# Nanobody design against a muconolactone isomerase domain-containing protein

Target, an Avibacterium muconolactone isomerase domain-containing protein: MSYFKLTRRLPIFSDVSLVIIDRIAKSEAQAKAYQQTRWRKAGEILTVAPMPERGFAVLIRGELGGFGKTWLYAVTQTEREAQKIAHHTAKAFPFLGVEIMPLNDMRLNSYFLTNETEGDK

Starting nanobody (numbered sequentially, not by an antibody scheme): EVQLVESGGGLVQAGGSLRLSCAASGSTSSIIAMRWYRQAPGKQRELVASINNFGFTAYVDSVKGRFTISRDNAENTLYLQMNSLKPEDTAVYYCWDFRSFSTDEDYWGQGTQVTVSS

Modelled complex:
Amino acid sequence: MSYFKLTRRLPIFSDVSLVIIDRIAKSEAQAKAYQQTRWRKAGEILTVAPMPERGFAVLIRGELGGFGKTWLYAVTQTEREAQKIAHHTAKAFPFLGVEIMPLNDMRLNSYFLTNETEGDK
Amino acid sequence: EVQLVESGGGLVQAGGSLRLSCAASGSTSSIIAMRWYRQAPGKQRELVASINNFGFTAYVDSVKGRFTISRDNAENTLYLQMNSLKPEDTAVYYCWDFRSFSTDEDYWGQGTQVTVSS
């Protein structure tokens, strides 16, 4: 059984972008419904792919347009995998902070689609 | 309360050097990025240098090779070594950090003036 990530392109600098996880869905049907809603309402292109239900999240923190923001970058099965991604990301983008936390950390709850918030923008 | 306190600014002749310091207080183990910004009169604040929690650094092109950002792991102090100073480097320099708390907070210092005379 897997969760599903909805990813999108995030411009970091004028000619540099990253693929980030916009939301996590607990079913493929939920992910595809959200994907269609975002395209229909805002023309936003999201990609749906499976992801682990347990593991570690890699977050990036930066400033975009004068706005400090945190983005979910990756989810891995092991902490060692997350550490490799975090190290490479921090090296490639020294202006960004990078943090790892367990996927079940409460600070990640806002990334999960729920019946109450899915389809709302 | 979290505070960032800059020091080390002053008046220096072109070609000279200064070392800025920023002392961080509070729970500093959660700091994931630190930066120096500067703002000249009548201009927008600009990023000068950044160091992340993995120790990787980056600089705006105009200061590369002249400025070095570093962080003291024991004293929770951010430094900016500024060499080969130019009149164009004249600005108020601000320390900034970002901390991974439940609220994802960033903090600013009050600034320190650097004036480079020709």

All structures and outcomes here are computed predictions, and none comes from an experiment.

## Step 1: F56W

With F56W in CDR2, the nanobody is less likely to bind, by the model. Neither it nor the starting design is placed reliably on the target, so no contact explains the drop. The replacement is discarded.

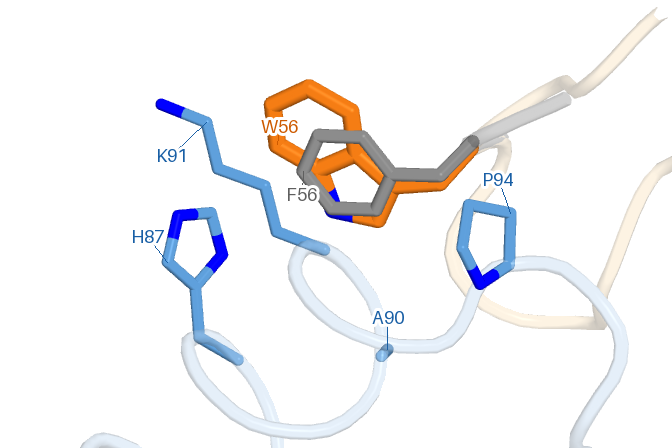
F56W near target His87, Ala90, Lys91 and Pro94, with the old side chain gray, the new one orange and target residues blue. Dashes in these pictures mark polar contacts in a single prediction; the text follows the consensus of the predictions, so the two can differ.

## Step 2: S50Y

S50Y, also in CDR2, leaves the predicted likelihood of binding about the same. The new ring rests against target Phe95, but this aromatic contact brings no clear benefit, and Ser50 stays.

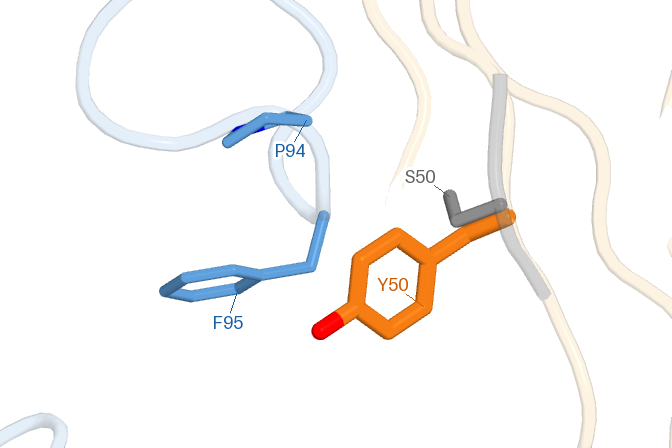
S50Y beside target Pro94 and Phe95.

## Step 3: F54G

The CDR2 replacement F54G makes binding less likely in the model. Glycine removes a hydrophobic ring and loosens the backbone, but with both poses uncertain, neither effect can be confirmed as the cause. The parent sequence is unchanged.

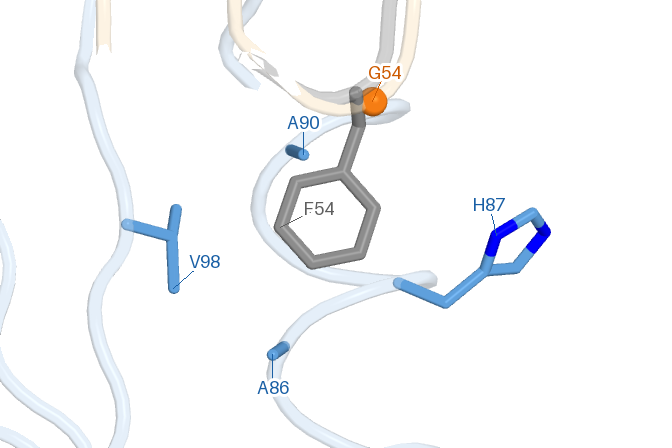
F54G near target Ala86, His87, Ala90 and Val98.

## Step 4: S30R, F54Y, F56Y

Combining S30R in CDR1 with F54Y and F56Y in CDR2 gives a design more likely to bind, by the model. A defined interface appears. Nanobody Tyr54 lies against target Ala86, His87, Ala90 and Val98, while Tyr56 covers target His87, Ala90, Lys91 and Pro94 and hydrogen-bonds to His87.

Tyrosine plausibly suits this largely helical patch by offering both a flat face and a polar tip. Nanobody Arg30 finds no lasting partner, though this step cannot divide the credit. All three replacements enter the parent sequence.

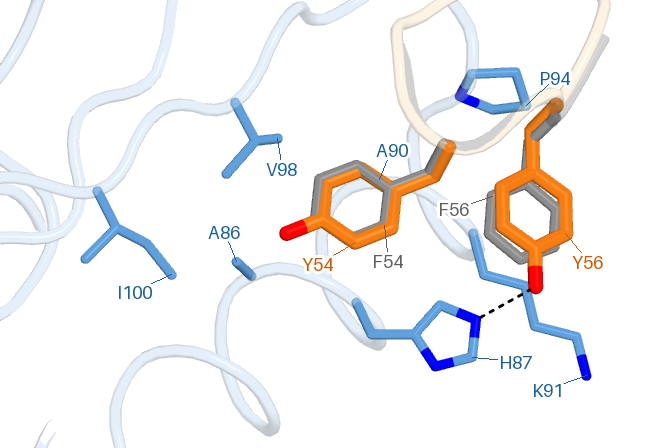
F54Y and F56Y with target Ala86, His87, Ala90, Lys91, Pro94 and Val98.

## Step 5: F98I

F98I in CDR3 is more likely to bind than the parent sequence, the model predicts. Both side chains lean on target Arg61, so the contacts do not explain the gain. The smaller isoleucine may simply fit better there, and it is kept.

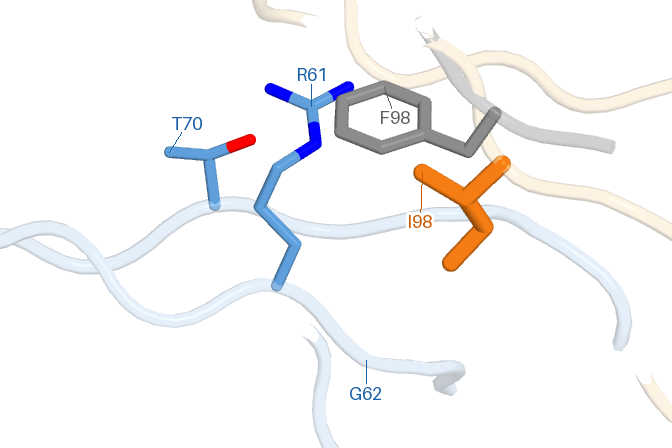
F98I with target Arg61, Gly62 and Thr70.

## Step 6: N53S

By the model, N53S in CDR2 is less likely to bind. Nanobody Asn53 hydrogen-bonds to the backbone of target Val98, which serine only grazes, and the neighboring Asn52 loses its bond to the backbone of target Leu96. Serine is probably too short to reach the strand, so Asn53 remains.

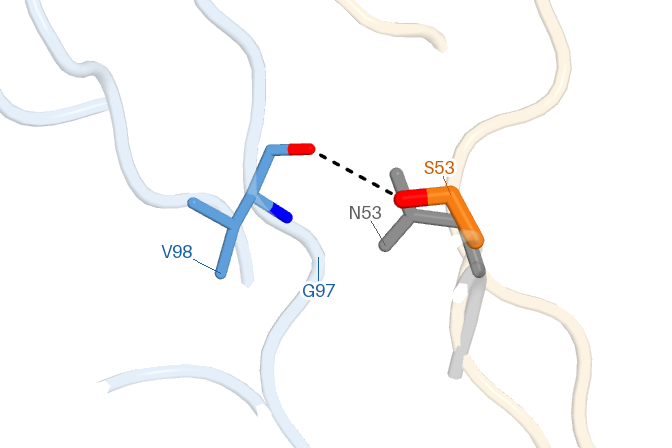
N53S beside target Gly97 and Val98.

## Step 7: A33V

A33V in CDR1 makes the nanobody much more likely to bind, by the model. Alanine scarcely reaches target Gly97, whereas valine settles against target Leu96, perhaps filling a small hydrophobic gap. Nanobody Asp106 also comes into contact with target Lys69. Val33 joins the parent sequence.

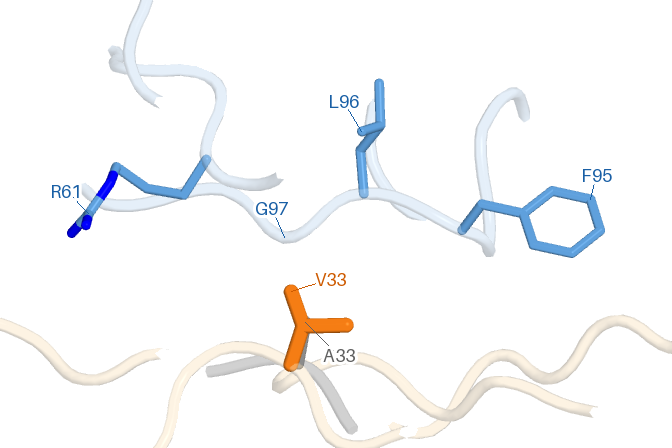
A33V with target Arg61, Phe95, Leu96 and Gly97.

## Step 8: Y54D

With Y54D in CDR2, predicted binding becomes far less likely. The ring that covered target Ala86, His87, Ala90 and Val98 is gone, and the model can no longer settle on a pose. A short, charged side chain seems poorly matched to this mostly nonpolar patch. Tyr54 is retained.

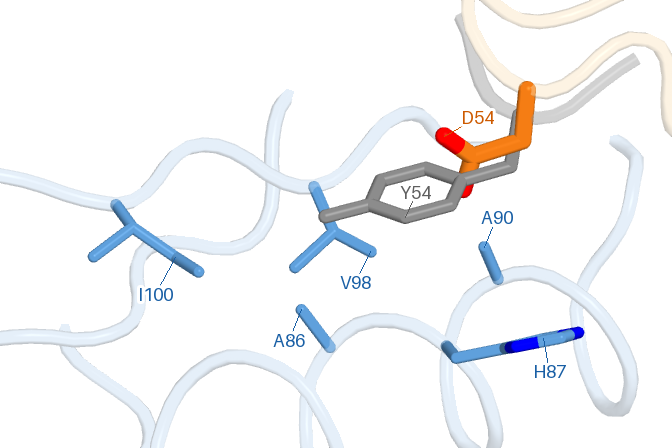
Y54D, laid onto the earlier design's pose, with target Ala86, His87, Ala90 and Val98.

## Step 9: D104E

The model finds D104E in CDR3 more likely to bind. Aspartate touches target Lys69 and hydrogen-bonds to target Thr70. Glutamate gives up that bond but forms a salt bridge with Lys69, probably thanks to its extra reach.

Elsewhere, nanobody Arg35 and Asn52 gain hydrogen bonds to the backbone of target Gly62 and Pro94, respectively, and framework Tyr37 meets target Phe67. Nanobody Ile32, Val33 and Asp106 lose their packing against target Arg61, Leu96 and Lys69, in that order, so the gain may reflect a wider adjustment. Glu104 is carried forward.

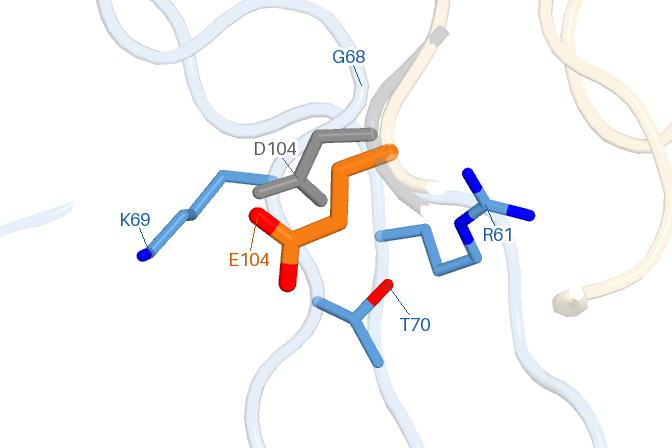
D104E with target Arg61, Gly68, Lys69 and Thr70.

## Step 10: Y54L, Y56W, S100Y

Y54L and Y56W in CDR2, together with S100Y in CDR3, are much less likely to bind, by the model. No reliable pose remains. The replacements alter both tyrosines on the target helix and add bulk where the nanobody's Ser100 backbone bonds to target Arg61. Any of them could be responsible, and none is kept.

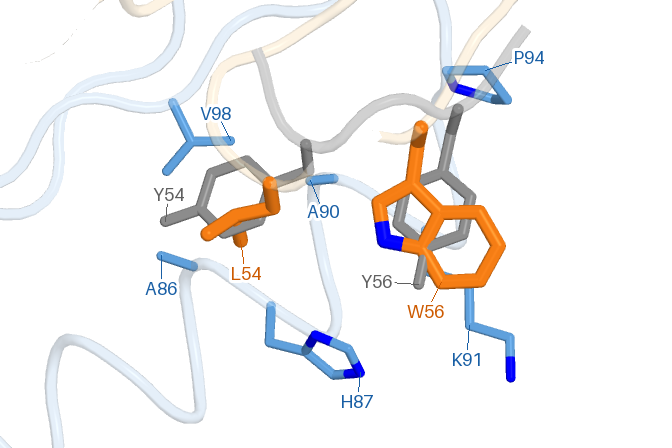
Y56W and Y54L with target Ala86, His87, Ala90, Lys91, Pro94 and Val98.

## Step 11: Y56E

Y56E in CDR2 sharply lowers the modelled likelihood of binding. Glutamate still touches target Lys91 and Pro94, but forms no salt bridge and loses target His87 and Ala90. Nanobody Arg35 also releases target Gly62, while nanobody Tyr37 and Trp96 leave target Phe67. A charge apparently cannot substitute for the ring and its hydroxyl, so Tyr56 stays.

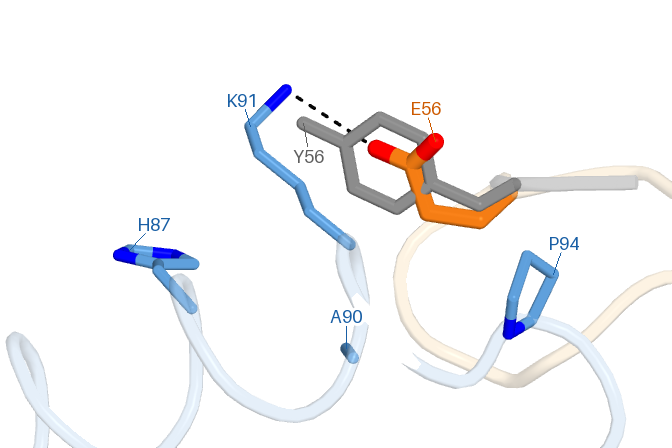
Y56E with target His87, Ala90, Lys91 and Pro94.

## Step 12: Y54F, Y56F, I98F

A design with Y54F and Y56F in CDR2 and I98F in CDR3 is far less likely to bind, the model predicts. The CDR2 rings keep their packing partners, but the hydrogen bond to target His87 disappears. Nanobody Phe98 adds target Lys69 to its contacts with Arg61 and Gly68, and nanobody Ile32 regains Arg61.

The bond to target Gly62 and the packing around target Phe67 are again lost. This step cannot single out a cause, and the parent sequence stands.

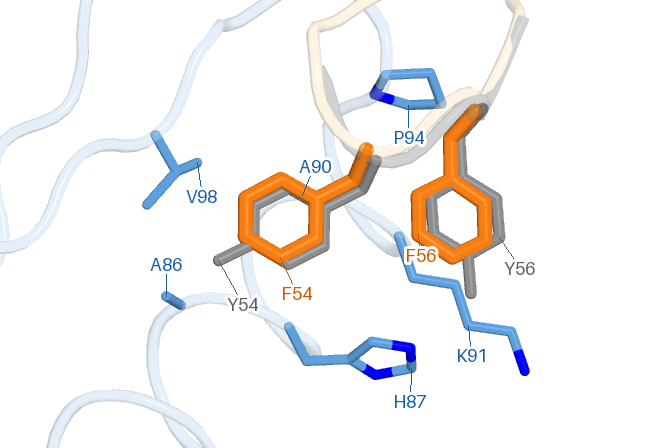
Y54F and Y56F with target Ala86, His87, Ala90, Lys91, Pro94 and Val98.

## Step 13: S100A

S100A in CDR3 leaves the nanobody much less likely to bind, by the model. The backbone hydrogen bond to target Arg61 is lost, and alanine merely brushes target Glu99. Since alanine has the same backbone, the serine hydroxyl may help shape the loop.

Nanobody Arg35 trades target Gly62 for a salt bridge with target Glu63, nanobody Ile32 meets Arg61, and the packing on target Phe67 goes. The new contacts evidently do not compensate, and Ser100 is retained.

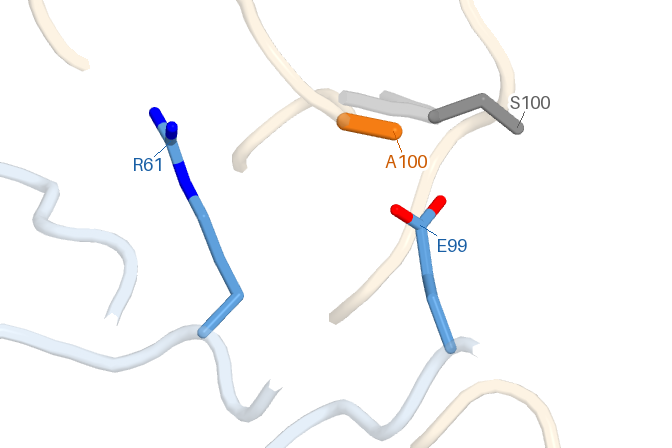
S100A with target Arg61 and Glu99.

## Step 14: I98F

On its own, I98F in CDR3 is far less likely to bind in the model. The ring keeps target Arg61 but exchanges target Gly68 for Lys69. The Gly62 and Phe67 contacts on the target vanish, and nanobody Asp106 ends up near the like-charged target Glu63. As step 5 suggests, phenylalanine may be too bulky here, and it could account for much of the loss in step 12. Ile98 stays.

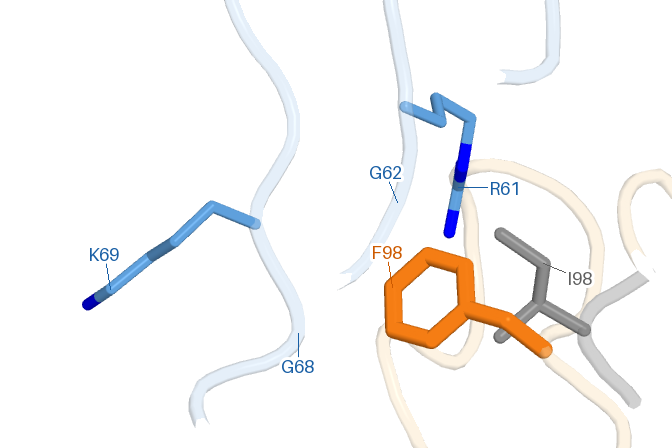
I98F with target Arg61, Gly62, Gly68 and Lys69.

## Step 15: N52L, A58M, T103E

With N52L and A58M in CDR2 and T103E in CDR3, the model rates binding much less likely. The pose becomes uncertain. Leucine cannot reproduce the hydrogen bonds from nanobody Asn52 to the backbone of target Ala90, Pro94 and Leu96. Methionine may crowd target Pro94 and Phe95, and glutamate may disturb the backbone bond from nanobody Thr103 to target Arg61. These effects cannot be separated, and all three replacements are dropped.

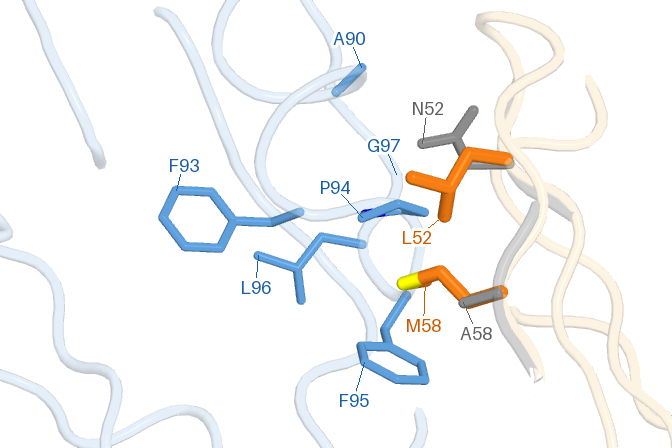
N52L and A58M, laid onto the earlier design's pose, with target Ala90, Pro94, Phe95 and Leu96.

## Step 16: Y56F

Y56F alone, in CDR2, is less likely to bind, by the model. The ring touches the same target residues but cannot hydrogen-bond to target His87. Nanobody Tyr37 and Phe101 also part from target Phe67 and Leu59, respectively. The milder loss than with glutamate suggests that ring and hydroxyl both contribute. Tyr56 remains.

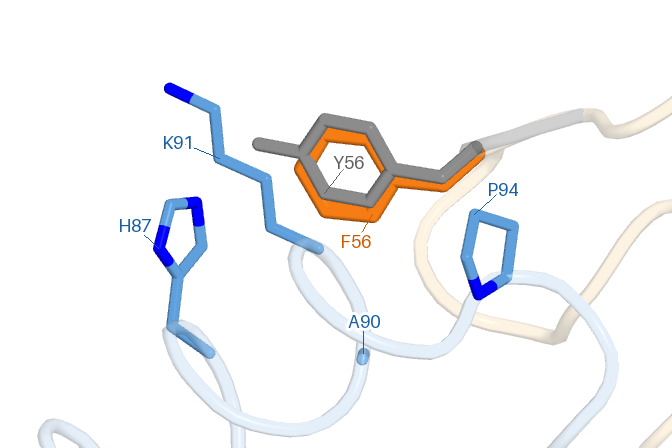
Y56F with target His87, Ala90, Lys91 and Pro94.

## Step 17: V33M, Y54I, R99D

V33M in CDR1, Y54I in CDR2 and R99D in CDR3 together make predicted binding far less likely. The model finds no dependable pose. Methionine enlarges a side chain that only skims target Arg61 and Phe95 to Gly97, isoleucine removes a ring from the helix patch, and aspartate reverses the charge of a residue whose backbone bonds to Arg61. Their separate effects are unknown, and none is adopted.

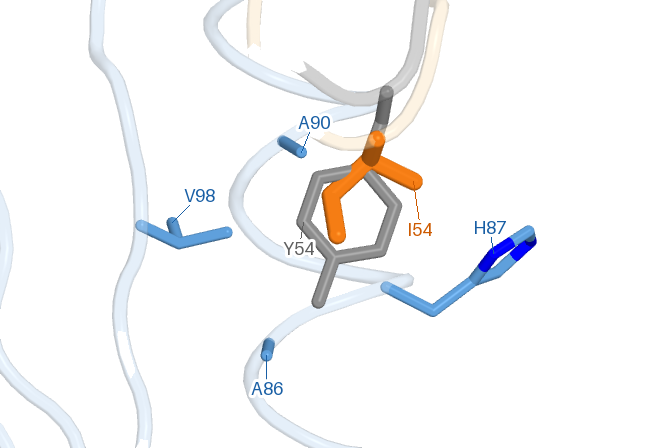
Y54I with target Ala86, His87, Ala90 and Val98.

## What the predictions favor

The best design comes from step 9 and carries S30R, A33V, F54Y, F56Y, F98I and D104E. By the model, it has a confident interface and is far more likely to bind than the starting nanobody.

Final sequence: EVQLVESGGGLVQAGGSLRLSCAASGSTSRIIVMRWYRQAPGKQRELVASINNYGYTAYVDSVKGRFTISRDNAENTLYLQMNSLKPEDTAVYYCWDIRSFSTEEDYWGQGTQVTVSS

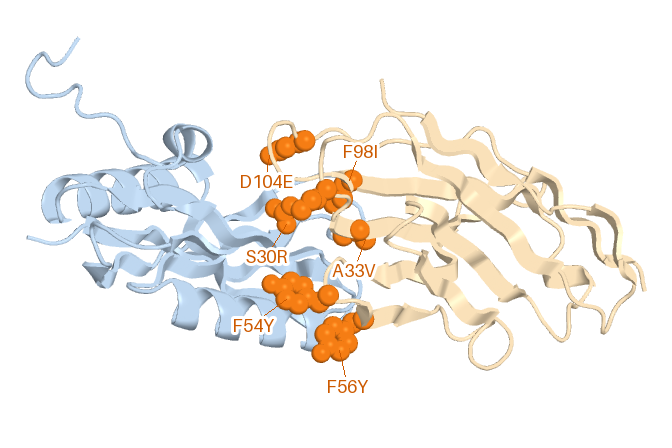
The final complex, with the target pale blue, the nanobody pale orange and side chains that differ from the start as orange spheres.

Around target Ala86 to Pro94, the predictions favor aromatic rings at nanobody positions 54 and 56, with tyrosine at 56 to hydrogen-bond to target His87. Asparagines at nanobody positions 52 and 53 bond to exposed target backbone, and valine is preferred to alanine at 33.

Near target Arg61, they favor a compact isoleucine at nanobody position 98, serine at 100, and a CDR3 backbone positioned for hydrogen bonding. Glutamate at 104 pairs with target Lys69. Nanobody Phe101, never varied, sits among target Leu59, Arg61, Thr70, Met101 and Arg107.

The predictions disfavor acidic residues at nanobody positions 54 and 56, glycine at 54, serine at 53, phenylalanine at 98 and alanine at 100. Several large losses also coincide with nanobody Arg35 leaving target Gly62 and nanobody Tyr37 and Trp96 leaving target Phe67, so those contacts appear worth preserving.